Engineer: The surface this binder covers is mostly helical, a hydrophobic patch edged with charged side chains and a loop. It belongs to an Hpt domain-containing protein from an Actinomycetes bacterium.

The target sequence: MFIAQNKNATGGGDGAGPLENDLGPEVYRELLTDFLSHLTSQLAAIKDAAATGDVPAARRMAHQIKGTALSFGAVHLDELADRLLRLDPDEGELLRLCAGDVEEEVGQLQAD

The starting 68-residue minibinder: SPERERLLESLEERTERLERSIRRRRRRERRALESGDLDLASGIFRLLMSLHRLLASTERIYEAVEAA

The two are predicted to dock like this:
Amino acid sequence: MFIAQNKNATGGGDGAGPLENDLGPEVYRELLTDFLSHLTSQLAAIKDAAATGDVPAARRMAHQIKGTALSFGAVHLDELADRLLRLDPDEGELLRLCAGDVEEEVGQLQAD
Amino acid sequence: SPERERLLESLEERTERLERSIRRRRRRERRALESGDLDLASGIFRLLMSLHRLLASTERIYEAVEAA
């Protein structure tokens, strides 16, 4: 019997695990600062997309977020990005709700 | 001095870890490009630029310590 037991199987590819484990806390904090700063810009783009019902623009940002989120252990943010990717173009109301969830999560990450 | 040698070894270890992390993310970027996912690749590329900046900084420190 094979039991999948660790979060690495759900998040990253083989070589894309959390950076803190790879690099240690000093180097990681510098990268984390850059990540959080860029995430503010990505959130602004998602909120603009929500205001205009532009699901494709939100999905593009979601793909970008998935490029880095799990490297920084942002598992819930990665889950929210997946929710954005599942939206149909006519689901602007769901986009607005998910954008609110993303905004709340970004605020929590920045408070840490 | 023993302290200098320990610092040089620590910088070498940091370099090796940065290089491995860069290779892993570069493979992810290549796969994203091959699948046509340009936005995913863009997110990975931004991280690669930060890692390369840190690698360059680490190499400069190593050279300064080695020359002292």

Analyst: All the structures and binding changes here are computed predictions, not observations. Each variant mutates the binder and is compared with the running best, initially the starting design.

Engineer: Binder Asp39, in helix 2, rests against target Arg60. What does D39L do to binding?

Analyst: Predicted binding suffers, and no reliable pose emerges. Leucine may be a poor match for this polar edge.

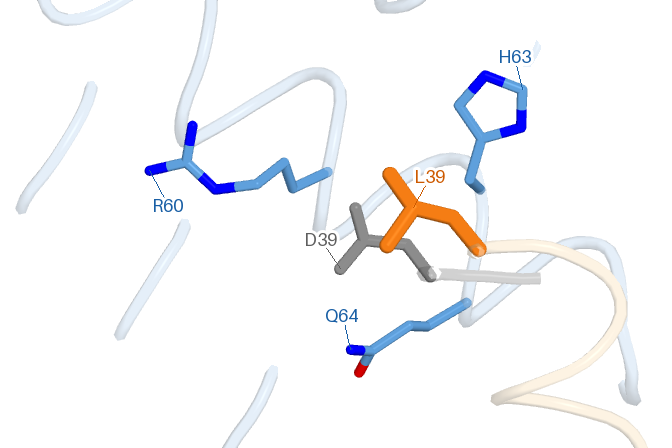
D39L near target Arg60, His63 and Gln64, with the old side chain gray, the new one orange and target residues blue. The close-ups each come from a single predicted structure, whose polar contacts are dashed; the discussion ignores those that don't recur across predictions.

Engineer: Binder Leu18, in helix 1, only grazes target Leu23 and Val27. How would binding shift with L18K?

Analyst: It is predicted to weaken sharply, with no dependable pose. A charge is probably unwelcome among these hydrophobic neighbours.

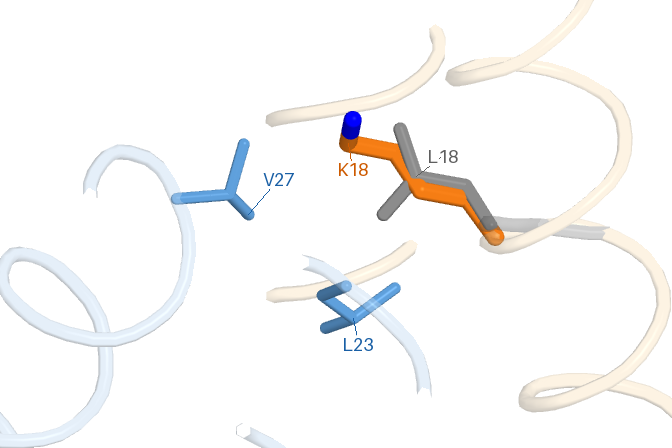
L18K, overlaid on the earlier pose, near target Leu23 and Val27.

Engineer: Binder Arg25 touches target Ala16 and Leu19, hydrogen-bonds to Ser71 and the Gly17 backbone, and salt-bridges to Asp22. Does R25V improve or spoil binding?

Analyst: It spoils predicted binding and leaves the placement uncertain. Valine presumably lacks the reach and polar groups useful here.

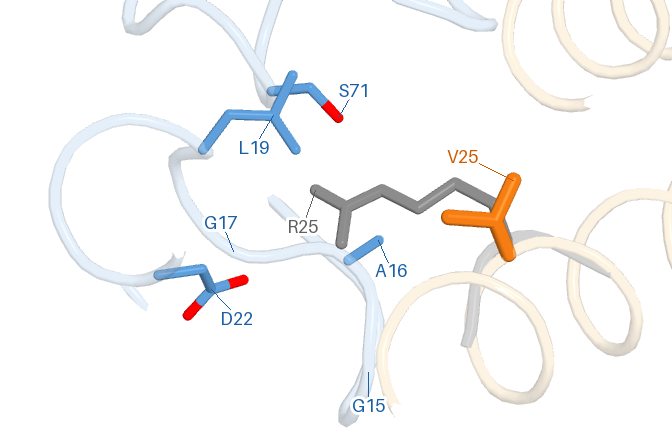
R25V, overlaid on the earlier pose, near target Leu19, Asp22 and Ser71.

Engineer: Binder Arg28 hydrogen-bonds to the target backbone at Lys66 and Gly67, while binder Asp39 and Leu51 meet target Arg60 and Leu31, respectively. Should R28Q, D39T and L51Y together enhance or reduce affinity?

Analyst: They are expected to reduce it greatly. No trustworthy pose shows which mutation is responsible.

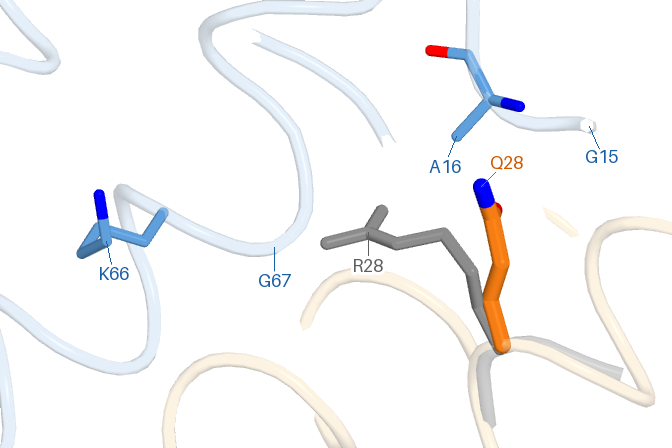
R28Q, overlaid on the earlier pose, near target Lys66 and Gly67.

Engineer: Does binding survive D39K, replacing the aspartate against target Arg60?

Analyst: It weakens in the prediction, without a clear pose. Repulsion from that arginine may contribute, but uncharged leucine also loses, so shape and polarity may matter too.

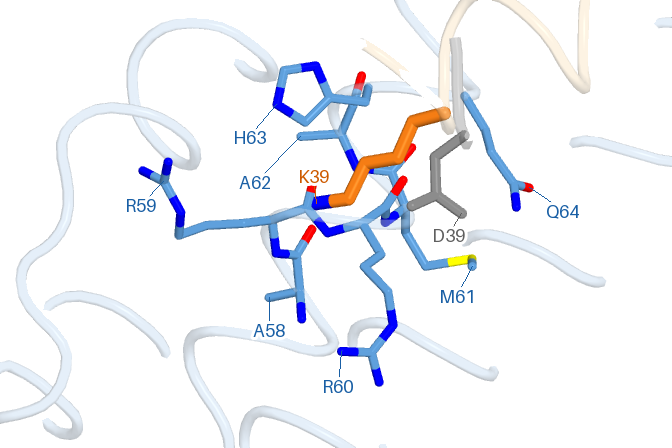
D39K, overlaid on the earlier pose, near target Arg60, His63 and Gln64.

Engineer: Binder Arg25 reaches target Asp22 and Ser71, binder Gly43 skims target Gln64 and Thr68, and binder Arg46 hydrogen-bonds to target His38. How would you classify R25H, G43H and R46L together?

Analyst: Predicted binding is decreased, and the pose is unresolved. Crowding where the glycine sits is possible, but the effects cannot be separated.

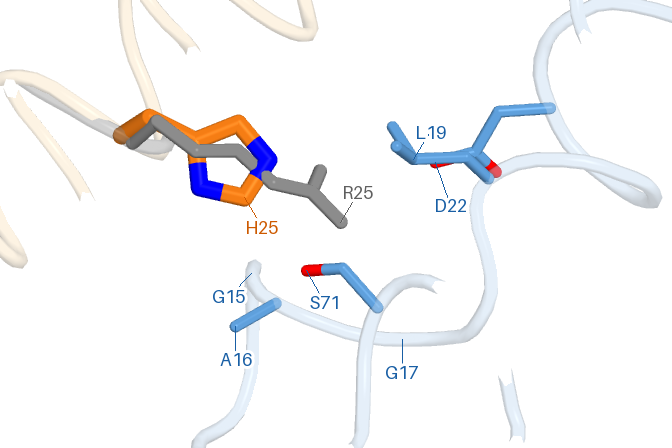
R25H, overlaid on the earlier pose, near target Leu19, Asp22 and Ser71.

Engineer: Binder Arg28 holds the target backbone at Lys66 and Gly67, and binder Leu54 lies against target Glu30 and Leu31. What is the effect of R28D with L54F?

Analyst: Unfavourable: modelled binding suffers, with no convincing pose. Lost hydrogen bonds or added bulk could be responsible.

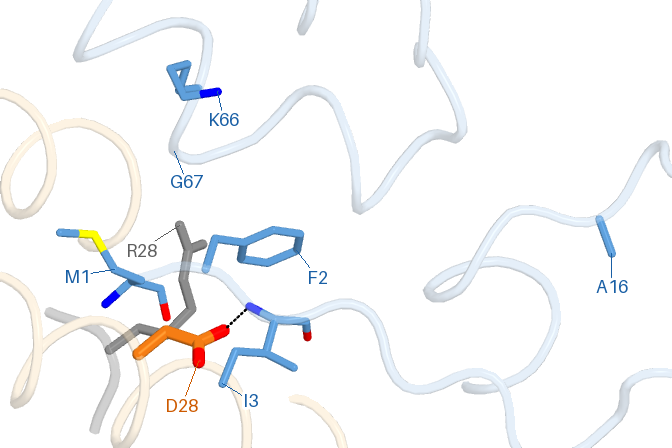
R28D with target Ala16, Lys66 and Gly67.

Engineer: How would binding shift with L54V alone, at that contact with target Glu30 and Leu31?

Analyst: It is predicted to strengthen greatly, making this the running best. Binder Val54 nestles against target Val27 and Leu31. The shorter side chain may let the helices seat better, though the contacts hardly explain so large a gain.

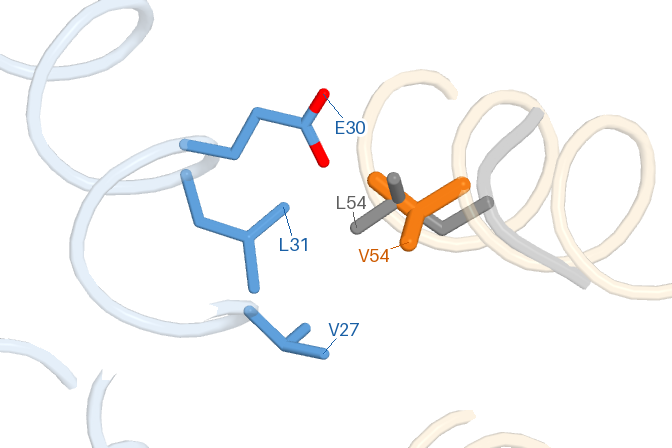
L54V near target Val27, Glu30 and Leu31.

Engineer: Binder Arg14 now pairs with target Glu26 and touches Val27. Binder Asp39 meets target Arg60 and His63, and binder Arg46 meets target His38. Do R14H, D39Y and R46I together help or hurt?

Analyst: They hurt predicted binding. Binder Ile46 and Ser42 gain contacts with target Gln64, but Tyr39 loses target His63, and salt bridges to target Glu26 and Asp14 disappear. Those losses may outweigh the gains.

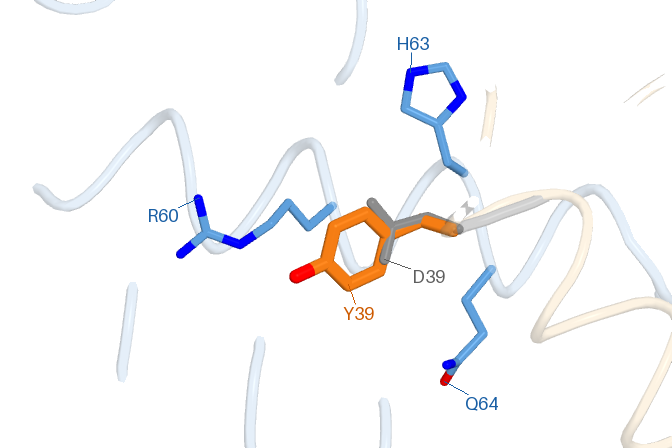
D39Y near target Arg60, His63 and Gln64.

Engineer: Asp37, in the binder's loop, touches and hydrogen-bonds to target His63. Is D37L expected to enhance or reduce affinity?

Analyst: A large reduction is expected, with no reliable pose. Leucine cannot make that hydrogen bond, which probably anchors the loop.

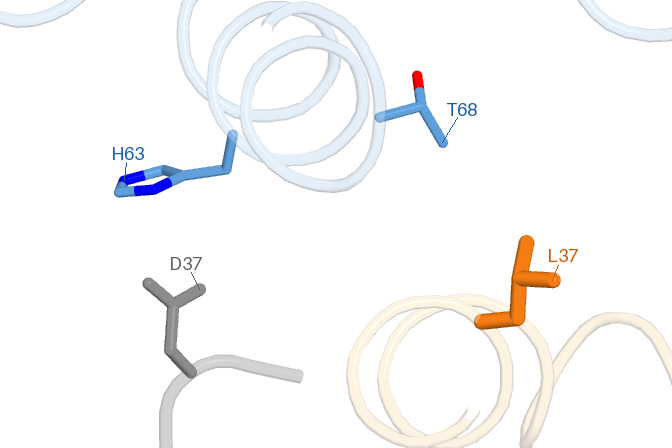
D37L, overlaid on the earlier pose, near target His63 and Thr68.

Engineer: Binder Leu18 contacts target Leu23, and binder Asp39 contacts target Arg60 and His63. Does binding survive L18I with D39Q intact?

Analyst: No, computed binding weakens severely. Binder Gln39 keeps both contacts and adds a hydrogen bond to target Gln64, while Ile18 scarcely reaches target Leu23. Looser packing is a plausible cause, but neither mutation is isolated.

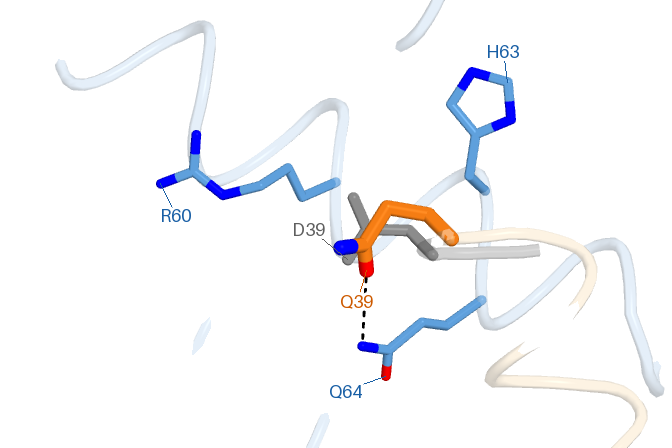
D39Q near target Arg60, His63 and Gln64.

Engineer: Binder Leu47 sits against target Leu19 and Phe72. How would you classify L47K?

Analyst: Predicted binding is greatly decreased, and the placement is uncertain. Burying a charge in the hydrophobic patch is probably costly.

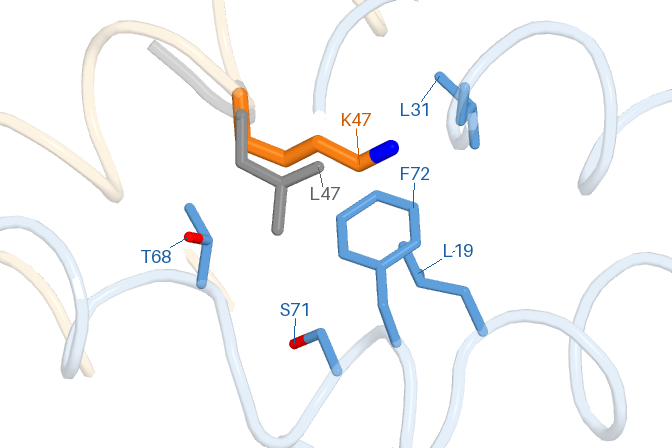
L47K, overlaid on the earlier pose, near target Leu19 and Phe72.

Engineer: Binder Leu18 meets target Leu23, binder Arg24 bonds to target Gly15 and Asp22, and binder Arg46 meets target His38. What do L18W, R24N and R46T do together?

Analyst: Predicted binding suffers badly. Binder Trp18 and Thr46 keep their partners, and some new packing appears, but Asn24 only brushes target Gly15. Losing its salt bridge, and that of binder Arg14 to target Glu26, may contribute.

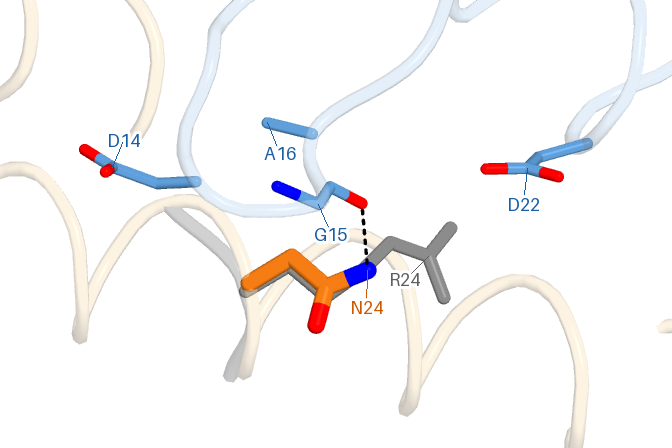
R24N near target Gly15 and Asp22.

Engineer: How would binding shift with R46W, replacing the arginine against target His38?

Analyst: It is predicted to strengthen, so R46W joins L54V in the running best. The tryptophan spreads across target Asp34, Phe35, His38 and Thr68. That broad coverage apparently outweighs binder Leu47 losing target Leu19 and binder Ser50 losing its hydrogen bond to target Asp34.

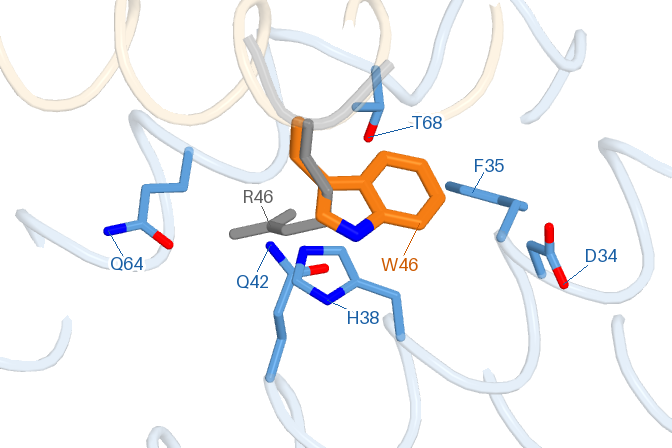
R46W near target Asp34, Phe35, His38 and Thr68.

Engineer: Binder Arg14 contacts target Glu26 and Val27, binder Glu16 has no steady target partner, and binder Arg25 retains its network around target Asp22 and Ser71. Do R14D, E16A and R25H improve or spoil binding?

Analyst: They improve predicted binding, and all are carried forward. Binder Asp14 still touches target Val27, as Leu18 now does, and binder Ser50 regains target Asp34. Yet binder His25 only grazes target Leu19 and Ser71, and the replaced arginines' salt bridges vanish. The contacts do not readily explain the gain.

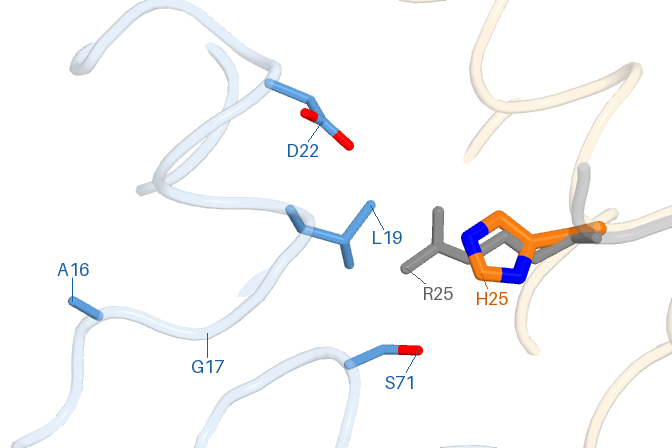
R25H near target Leu19, Asp22 and Ser71.

Engineer: Binder Leu40 touches target Lys66, and binder Leu51 touches target Leu31. Should L40K with L51M enhance or reduce affinity?

Analyst: They are expected to enhance it, and both enter the running best. Binder Lys40 adds target Gly67, Met51 spans target Leu19 and Leu31, and binder His25 hydrogen-bonds to target Ser71. Flexible methionine may fill the patch better, though the credit belongs to the pair.

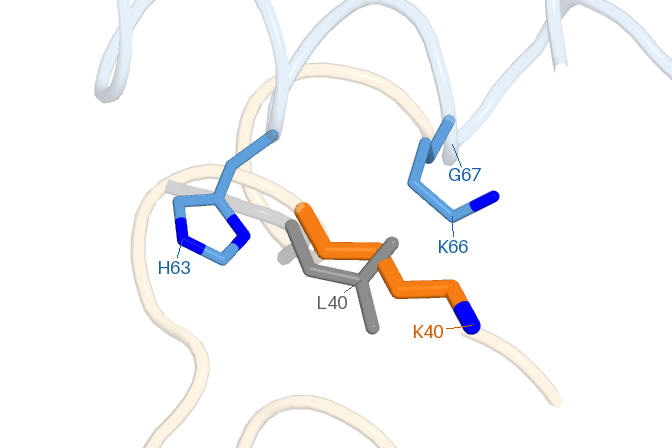
L40K near target His63, Lys66 and Gly67.

Engineer: Binder Trp46 covers target Asp34, Phe35 and His38, and binder Leu47 meets target Leu19 and Phe72. Does binding survive W46Q with L47Y intact?

Analyst: No, predicted binding falls steeply, and the binder sits differently. Its Gln46 just brushes target Asn6, while its Tyr47 meets target Leu31 and Phe72. Together they probably disrupt the central packing.

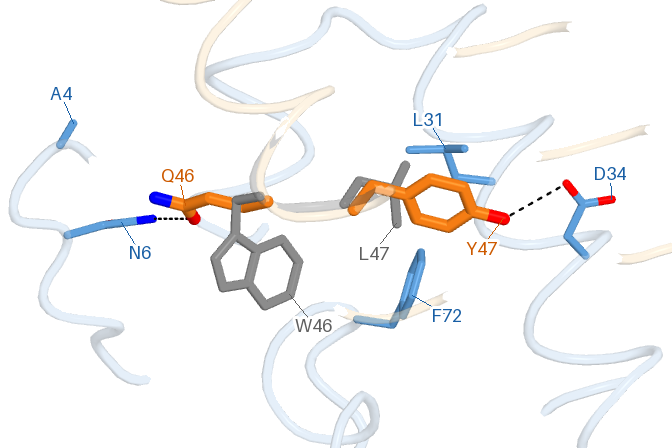
W46Q and L47Y, with the old binder overlaid on the new pose, near target Asn6, Leu31 and Phe72.

Engineer: Binder Asp39 still rests against target Arg60 and His63. How would you classify D39N?

Analyst: Predicted binding is essentially unchanged, so aspartate stays. Asparagine keeps both contacts, suggesting that a small polar shape matters more than negative charge.

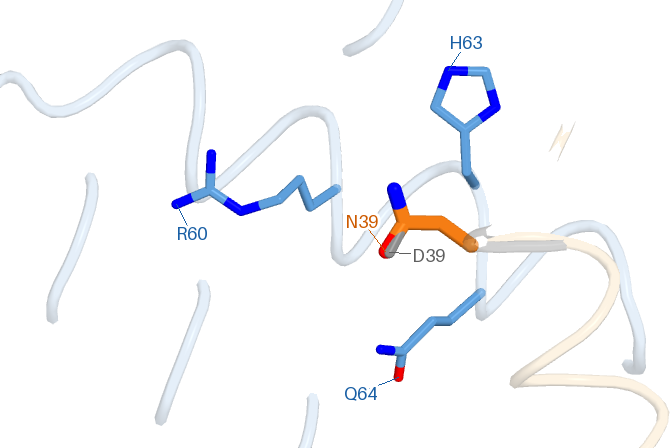
D39N near target Arg60, His63 and Gln64.

Engineer: Binder Arg31 salt-bridges to target Asp14, binder Ile44 touches target Gly67, and binder Leu47 meets target Leu19 and Phe72. What is the effect of R31K, I44Y and L47W?

Analyst: Strongly unfavourable for modelled binding, with no dependable pose. The large rings may overcrowd the interface, though no single mutation can be blamed.

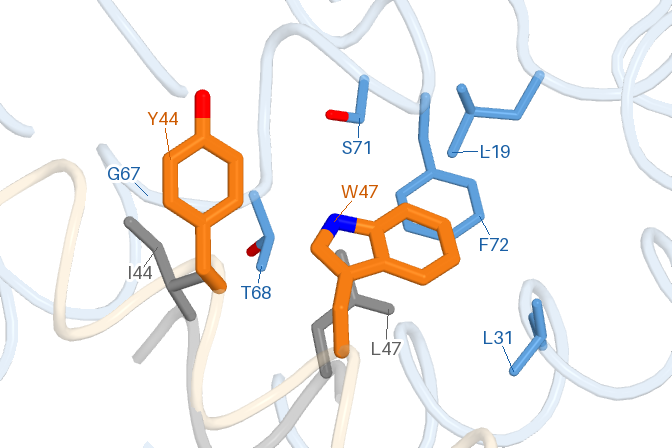
L47W and I44Y near target Leu19, Gly67 and Phe72.

Engineer: Which design is best overall?

Analyst: The one carrying R14D, E16A, R25H, L40K, R46W, L51M and L54V. It has a confidently modelled interface and is predicted to bind far better than the start.

Its sequence: SPERERLLESLEEDTARLERSIRRHRRRERRALESGDLDKASGIFWLLMSMHRVLASTERIYEAVEAA

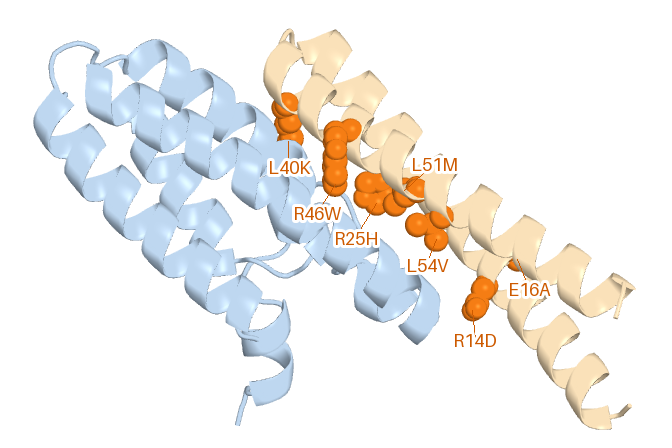
The final complex, with the target pale blue, the binder pale orange and side chains that differ from the start as orange spheres.

Engineer: What does this target want from a binder?

Analyst: The predictions favour carefully sized hydrophobic side chains on binder helix 2: broad Trp46 over target Phe35 and His38, Leu47 and Met51 on the patch of target Leu19, Leu31 and Phe72, and compact Val54 beside target Leu31. Binder Leu18 covers target Leu23 and Val27. Of the retained mutations, only L54V and R46W show a benefit on their own.

Around that core, they favour polar partners: binder Asp37 for target His63, aspartate or asparagine at binder position 39, binder Arg24 for target Asp22, binder Arg28 and Arg31 for target Asp14, and binder Ser50 and Arg53 for target Asp34. On the binder, they argue against lysine at 18, 39 or 47, leucine at 37 or 39, and valine at 25. Aromatic rings at 47 also look risky, though that evidence comes only from combined mutations.